Mutations in a minibinder against the acetolactate synthase small subunit

The target was the acetolactate synthase small subunit from Sporocytophaga.

Target sequence: MQHIFSLSINKKPGIIIRAALIFERRGFDIDFMEISGEDSSGLNKMIIRATGDSSKVVQIEKQLEKLIDVVKAKYISSELATDNKLQLESKPALLKAV

Starting binder sequence: SASAFRDLGGGGVAFDVKGMSLAEFAKQILKHIAFKVKNEAEKKEVLKHYRQALSEIKKLPPNDEAVKRHIKVLKKLIKKIEKLQ

All structures here were computed rather than measured, so every effect on binding is a prediction.

1. With Ala53 to Gly, in its second helix, the binder was predicted to hold the target much as before. The alanine methyl had rested against target Arg18, which glycine scarcely reached. That small contact apparently contributed little, and the starting design remained the parent.

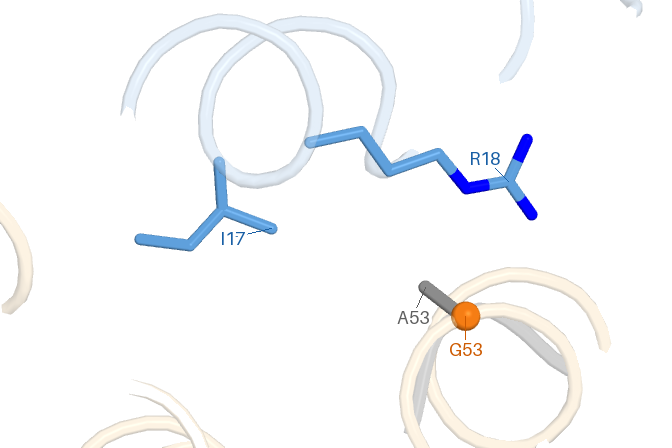
Ala53 to Gly near target Ile17 and Arg18, with the old side chain gray, the new one orange and target residues blue. The close-ups each come from a single predicted structure, whose polar contacts are dashed; a bond that most other predictions lack is treated as absent in the text.

2. Phe25 to Tyr, in the first helix, weakened predicted binding. Phenylalanine had lain against target Ile16 and Ile30; tyrosine kept Ile16 but exchanged Ile30 for Met33. A hydroxyl is costly to bury without a partner, which may explain the poorer showing among these nonpolar side chains. The mutation was dropped.

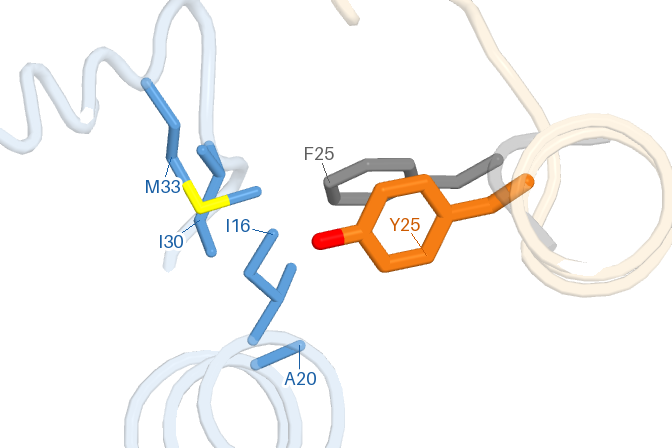
Phe25 to Tyr among target Ile16, Ala20, Ile30 and Met33.

3. For His32 to Tyr, His49 to Gln and Leu77 to Met, one in each helix, the computed verdict was favorable. Tyr32 hydrogen-bonded to target Lys11, where histidine had made no lasting contact. Gln49 stayed against target Pro13 but let go of Lys12, and Met77 just reached target Ile17, where leucine had no steady partner. The new hydrogen bond was a possible contributor, but no mutation was tested alone. This candidate became the parent.

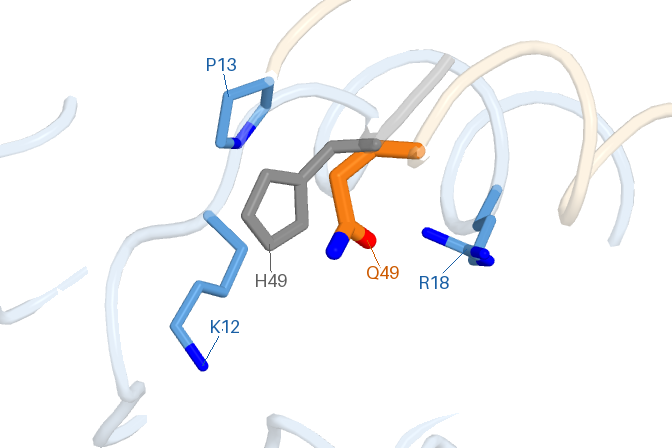
His49 to Gln beside target Lys12, Pro13 and Arg18.

4. The model suggested that Val13 to Met, Val17 to His and Leu22 to Lys left affinity far lower than the parent's. Both valines had paired their backbones with target strand residues, Val13 with Ile35 and Val17 with Asp31, while their side chains met target Ile35 and Ile30, respectively. Leu22 had only grazed target Ile17 and Glu24. The candidate could not be placed reliably on the target, so disrupted strand pairing was only a guess. It was discarded.

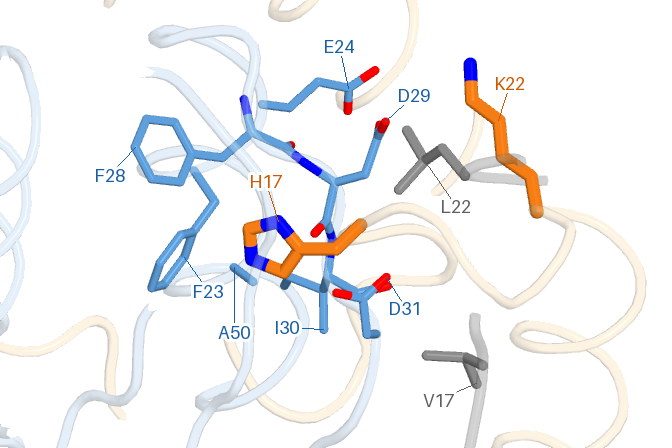
Val17 to His and Leu22 to Lys, laid onto the parent's pose, with target residues including Glu24, Ile30 and Asp31.

5. For Lys18 to Glu, in a binder loop, predicted binding moved in neither direction. The backbone hydrogen bond to target Asp31 survived, and binder Val17 also settled against that aspartate. The glutamate brought like charges close together, but a main-chain interaction can plausibly tolerate that. The parent kept Lys18.

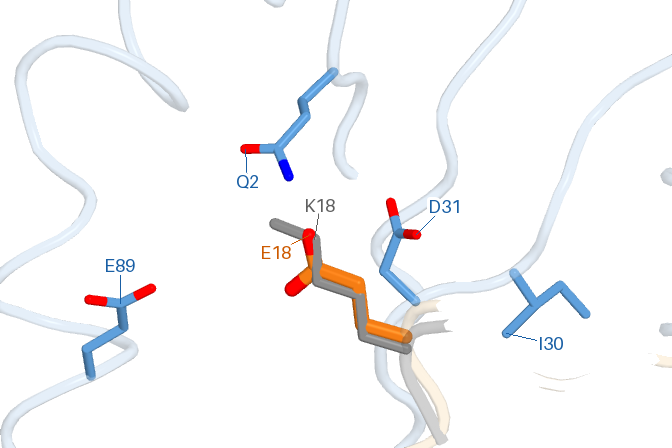
Lys18 to Glu near target Gln2, Ile30, Asp31 and Glu89.

6. With Leu8 to Met, Ala14 to Phe and Leu74 to Ile, the binder was expected to bind about as avidly as before. On the strands, Met8 left target Glu34 for Pro92, while Phe14 kept alanine's contacts with target Phe32 and Glu34 and also reached Pro92. Ile74 met target Ile17 as leucine had. Elsewhere, binder Gln49 gained target Lys12 and binder Phe25 lost target Ile30. Gains and losses may have cancelled, and the parent stood.

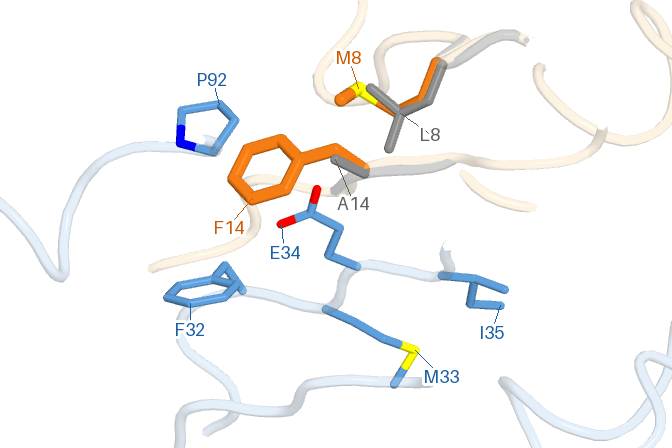
Ala14 to Phe and Leu8 to Met with target residues including Phe32, Glu34 and Pro92.

7. Lys18 to His had no appreciable effect on modelled binding and was not kept. Like glutamate, histidine preserved the backbone bond to target Asp31, and binder Val17 again drew against that residue. The main chain seemed to do the work here.

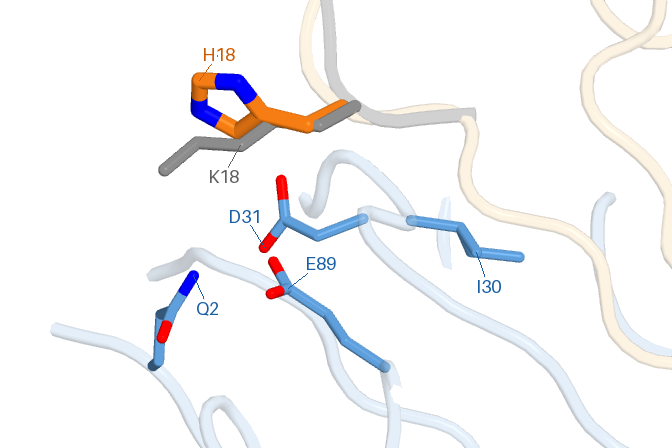
Lys18 to His near target Gln2, Ile30, Asp31 and Glu89.

8. On Leu74 to Val, in the third helix, the predicted verdict was neutral. The shorter side chain nearly lost touch with target Ile17, suggesting that leucine's contact there was dispensable. The parent was unchanged.

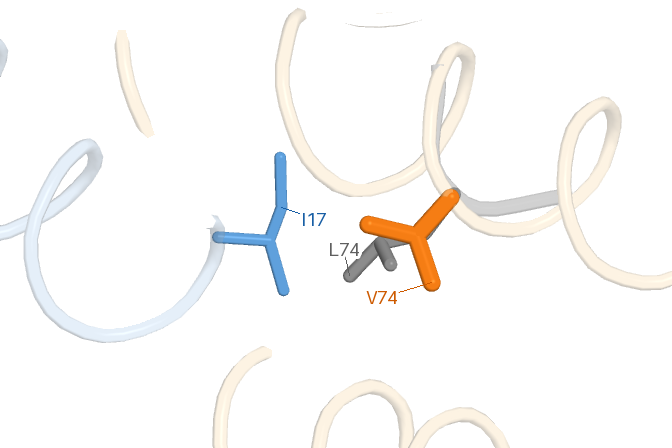
Leu74 to Val beside target Ile17.

9. The model indicated that His70 to Gln, also in the third helix, raised affinity. Histidine had sat against target Ala20 and Leu21 and hydrogen-bonded to Glu24. Glutamine gave up Ala20, kept the rest, and added hydrogen bonds to target Arg25 and the Leu21 backbone. Its flexible amide, both donor and acceptor, probably suited this polar edge of the target helix better than a rigid ring.

The surroundings adjusted too: binder Leu22 closed onto target Leu21 and Glu24, binder Phe25 exchanged target Ile16 for Ala20, and binder Tyr50 released target Pro13 and Gly14. This candidate became the parent.

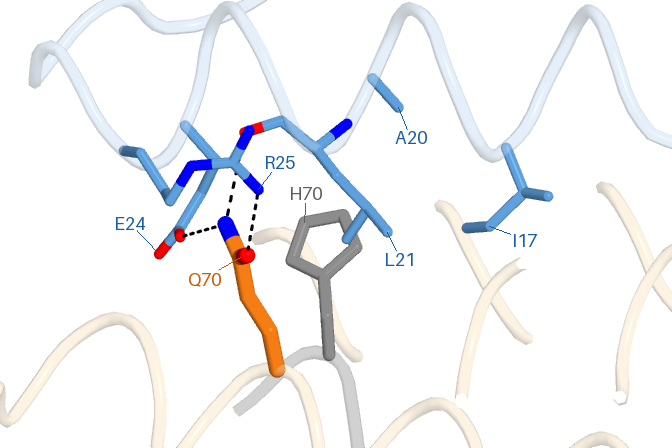
His70 to Gln with target Ile17, Ala20, Leu21, Glu24 and Arg25.

10. For Ile57 to Thr, in the second helix, the computed trend in binding was flat. Isoleucine had leaned on target Leu21, which the smaller, more polar threonine only brushed. Binder Leu22 and Gln70 also covered that leucine in the parent, perhaps making the loss affordable. Ile57 stayed.

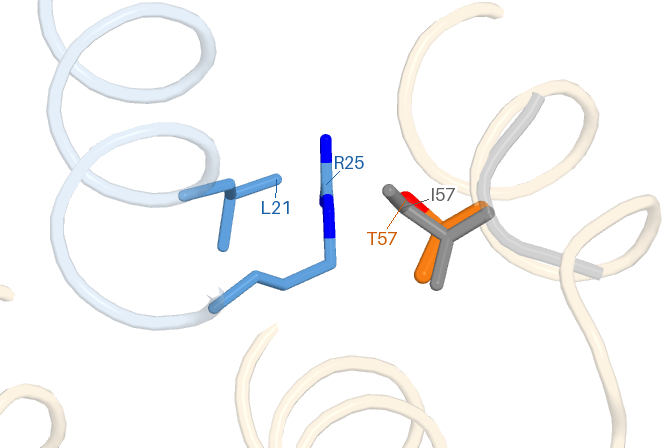
Ile57 to Thr near target Leu21 and Arg25.

11. With Gly12 to Tyr, Val13 to Ile and Tyr32 to His, the binder was predicted to bind much like the parent. Tyr12 lay against target Ser36, which glycine had only skimmed, and Ile13 preserved valine's backbone bond and packing with target Ile35. His32 lost tyrosine's hydrogen bond to target Lys11 and its contact with Ile16. Binder Phe25 regained that isoleucine, while binder Leu8 left target Glu34. Either Tyr32 mattered little or the other changes compensated. None was carried forward.

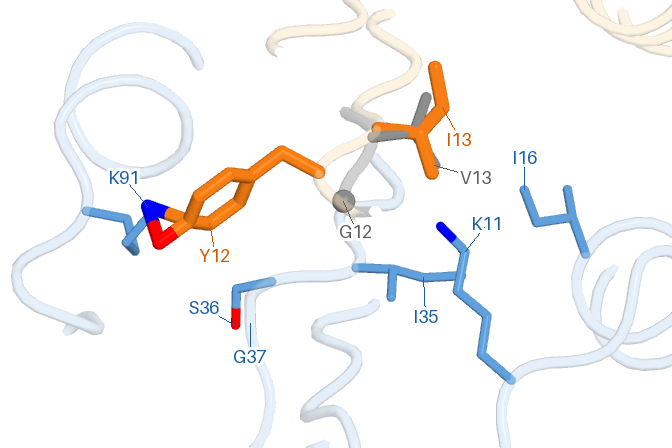
Val13 to Ile and Gly12 to Tyr with target residues including Lys11, Ile35, Ser36 and Gly37.

12. Phe15 to Leu, Lys18 to Tyr and Leu22 to Lys greatly weakened predicted binding. Both Leu15 and Tyr18 kept their backbone bonds, but Leu15, on the second strand, lay against target Met33 instead of reaching Ile16. Lys22 lost leucine's contact with target Leu21 and hardly met Glu24, despite its opposite charge. Binder Gln70 also lost its bond to that glutamate. Since position 18 had tolerated other changes, lost nonpolar packing at 15 and 22 was the likelier cause. The parent was retained.

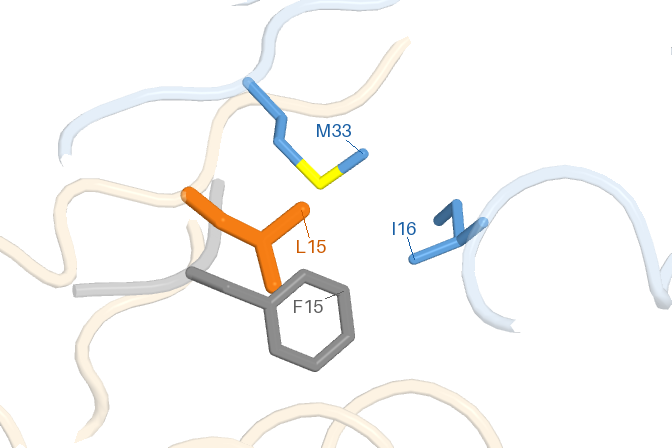
Phe15 to Leu beside target Ile16 and Met33.

13. For Phe15 to Leu, Leu22 to Met and Arg69 to Ile, the computed verdict was strongly unfavorable. Here Leu15 still reached target Ile16, and Met22 added target Ala20 to leucine's contacts. Ile69, in the third helix, traded the salt bridge with target Glu24 for contact with Leu21 and Arg25. The binder shifted, its Val13 losing packing against target Ile35 and its Tyr32 leaving target Lys11 and Ile16. The missing salt bridge may have contributed, though its effect was not isolated. The candidate was set aside.

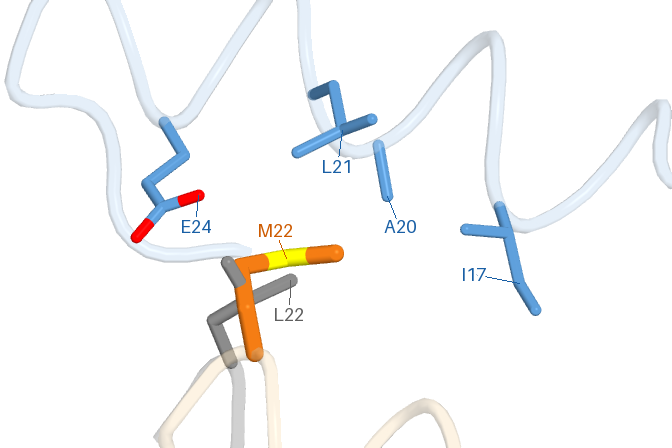
Leu22 to Met among target Ile17, Ala20, Leu21 and Glu24.

14. The model suggested that Leu8 to Tyr, on the first strand, left affinity about where it was. Tyrosine kept the contact with target Glu34 and added a hydrogen bond to it, perhaps merely replacing one made by water. The parent kept Leu8.

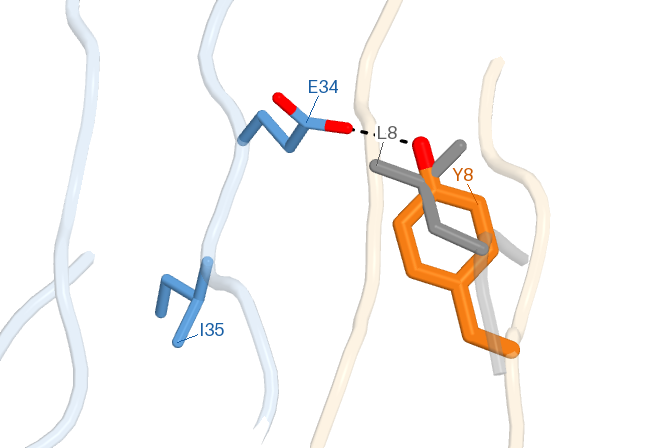
Leu8 to Tyr beside target Glu34 and Ile35.

15. For Gly10 to Asp, Phe15 to Ile and Asp16 to Glu, the predicted direction of binding was downward. Asp10 lost the loop's backbone bond to target Glu38, possibly because that geometry needed glycine's flexibility. Ile15 stayed paired with target Met33 but no longer reached Ile16. Glu16, like aspartate, only skirted target Asp31 and Phe32. Either loss could have been responsible, and the parent stood.

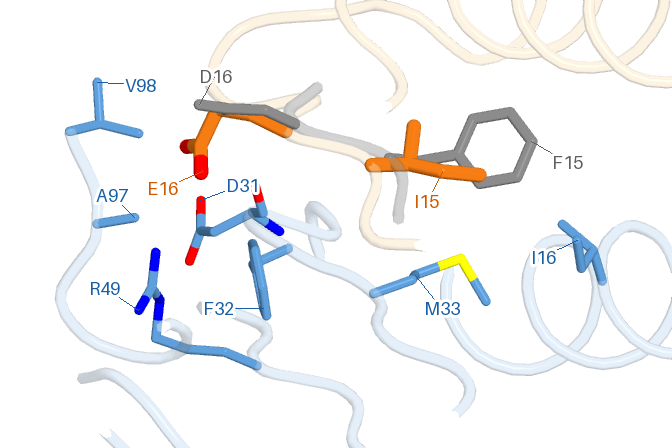
Phe15 to Ile and Asp16 to Glu with target residues including Ile16, Asp31, Phe32 and Met33.

16. With Leu8 to Val, Phe15 to Leu and Ala53 to Leu, the binder was expected to bind less avidly. Val8 largely withdrew from target Glu34, and Leu15 lost target Ile16, although binder Phe25 picked it up. Leu53 spread beyond target Arg18 onto Ile17 and Leu21, while binder Gln49 lost a hydrogen bond to that arginine. The added bulk apparently did not repay these losses, and the mutations were dropped.

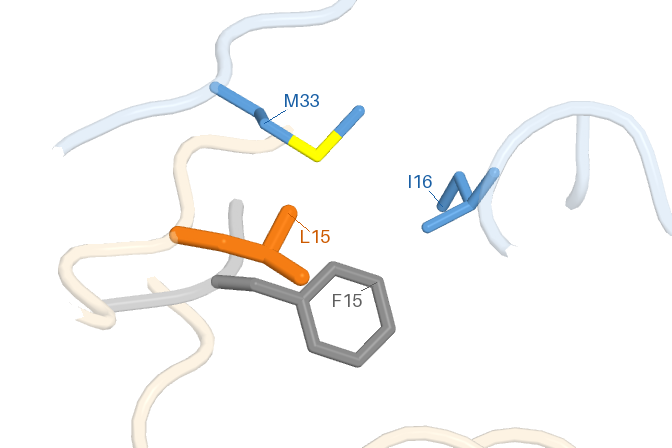
Phe15 to Leu with target Ile16 and Met33.

17. Gly10 to His, Phe15 to Asn and Arg69 to Ala sharply weakened modelled binding. In the parent, these positions had supplied the backbone bond to target Glu38, the ring against target Ile16 and the salt bridge to target Glu24. No trustworthy arrangement of the complex emerged, so there were no new contacts to explain the result, though asparagine is a poor substitute for a nonpolar ring and alanine cannot form a salt bridge. The parent was kept.

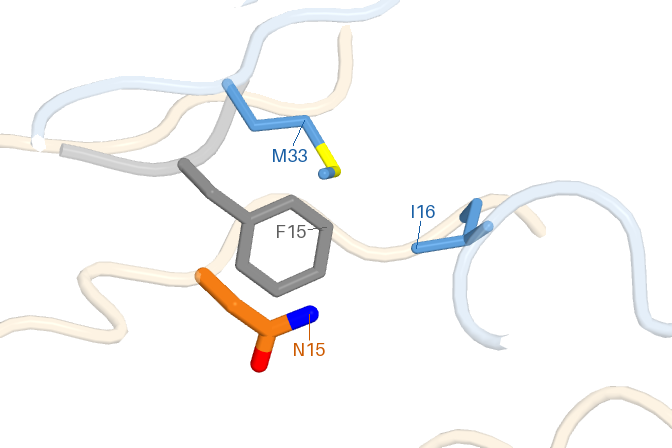
Phe15 to Asn with target Ile16 and Met33.

The best design was candidate 9, which carried His32 to Tyr, His49 to Gln, His70 to Gln and Leu77 to Met. It was predicted to bind far better than the starting design, with a confidently modelled interface.

Final binder sequence: SASAFRDLGGGGVAFDVKGMSLAEFAKQILKYIAFKVKNEAEKKEVLKQYRQALSEIKKLPPNDEAVKRQIKVLKKMIKKIEKLQ

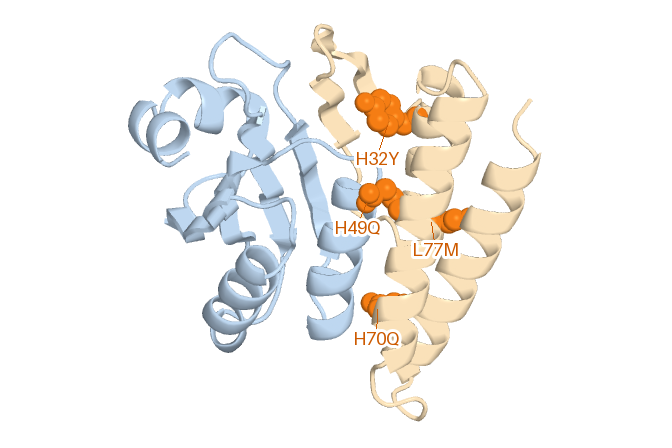
The final complex, with the target pale blue, the binder pale orange and side chains that differ from the start as orange spheres.

The predictions favored a binder that paired its backbone with the target's strand and the adjoining loop, through binder Gly10, Val13, Phe15, Val17 and Lys18, and covered the neighboring nonpolar surface. Phenylalanine was preferred to tyrosine at binder position 25. Every candidate that replaced Phe15, Leu22, Gly10 or Arg69 fared worse, always alongside other mutations. That argues, without isolating any of them, for keeping an aromatic ring against target Ile16, a leucine against target Leu21, a glycine by target Glu38 and a positive charge facing target Glu24.

The clearest single gain was glutamine at binder position 70, hydrogen-bonding with target Leu21, Glu24 and Arg25. Binder Tyr32, Gln49 and Met77 were favored as a group. Binder positions 8, 18, 53, 57 and 74 tolerated the single substitutions tried but gained nothing from them. The predictions argued against putting polar groups into the nonpolar patch, or giving up established contacts for extra bulk elsewhere.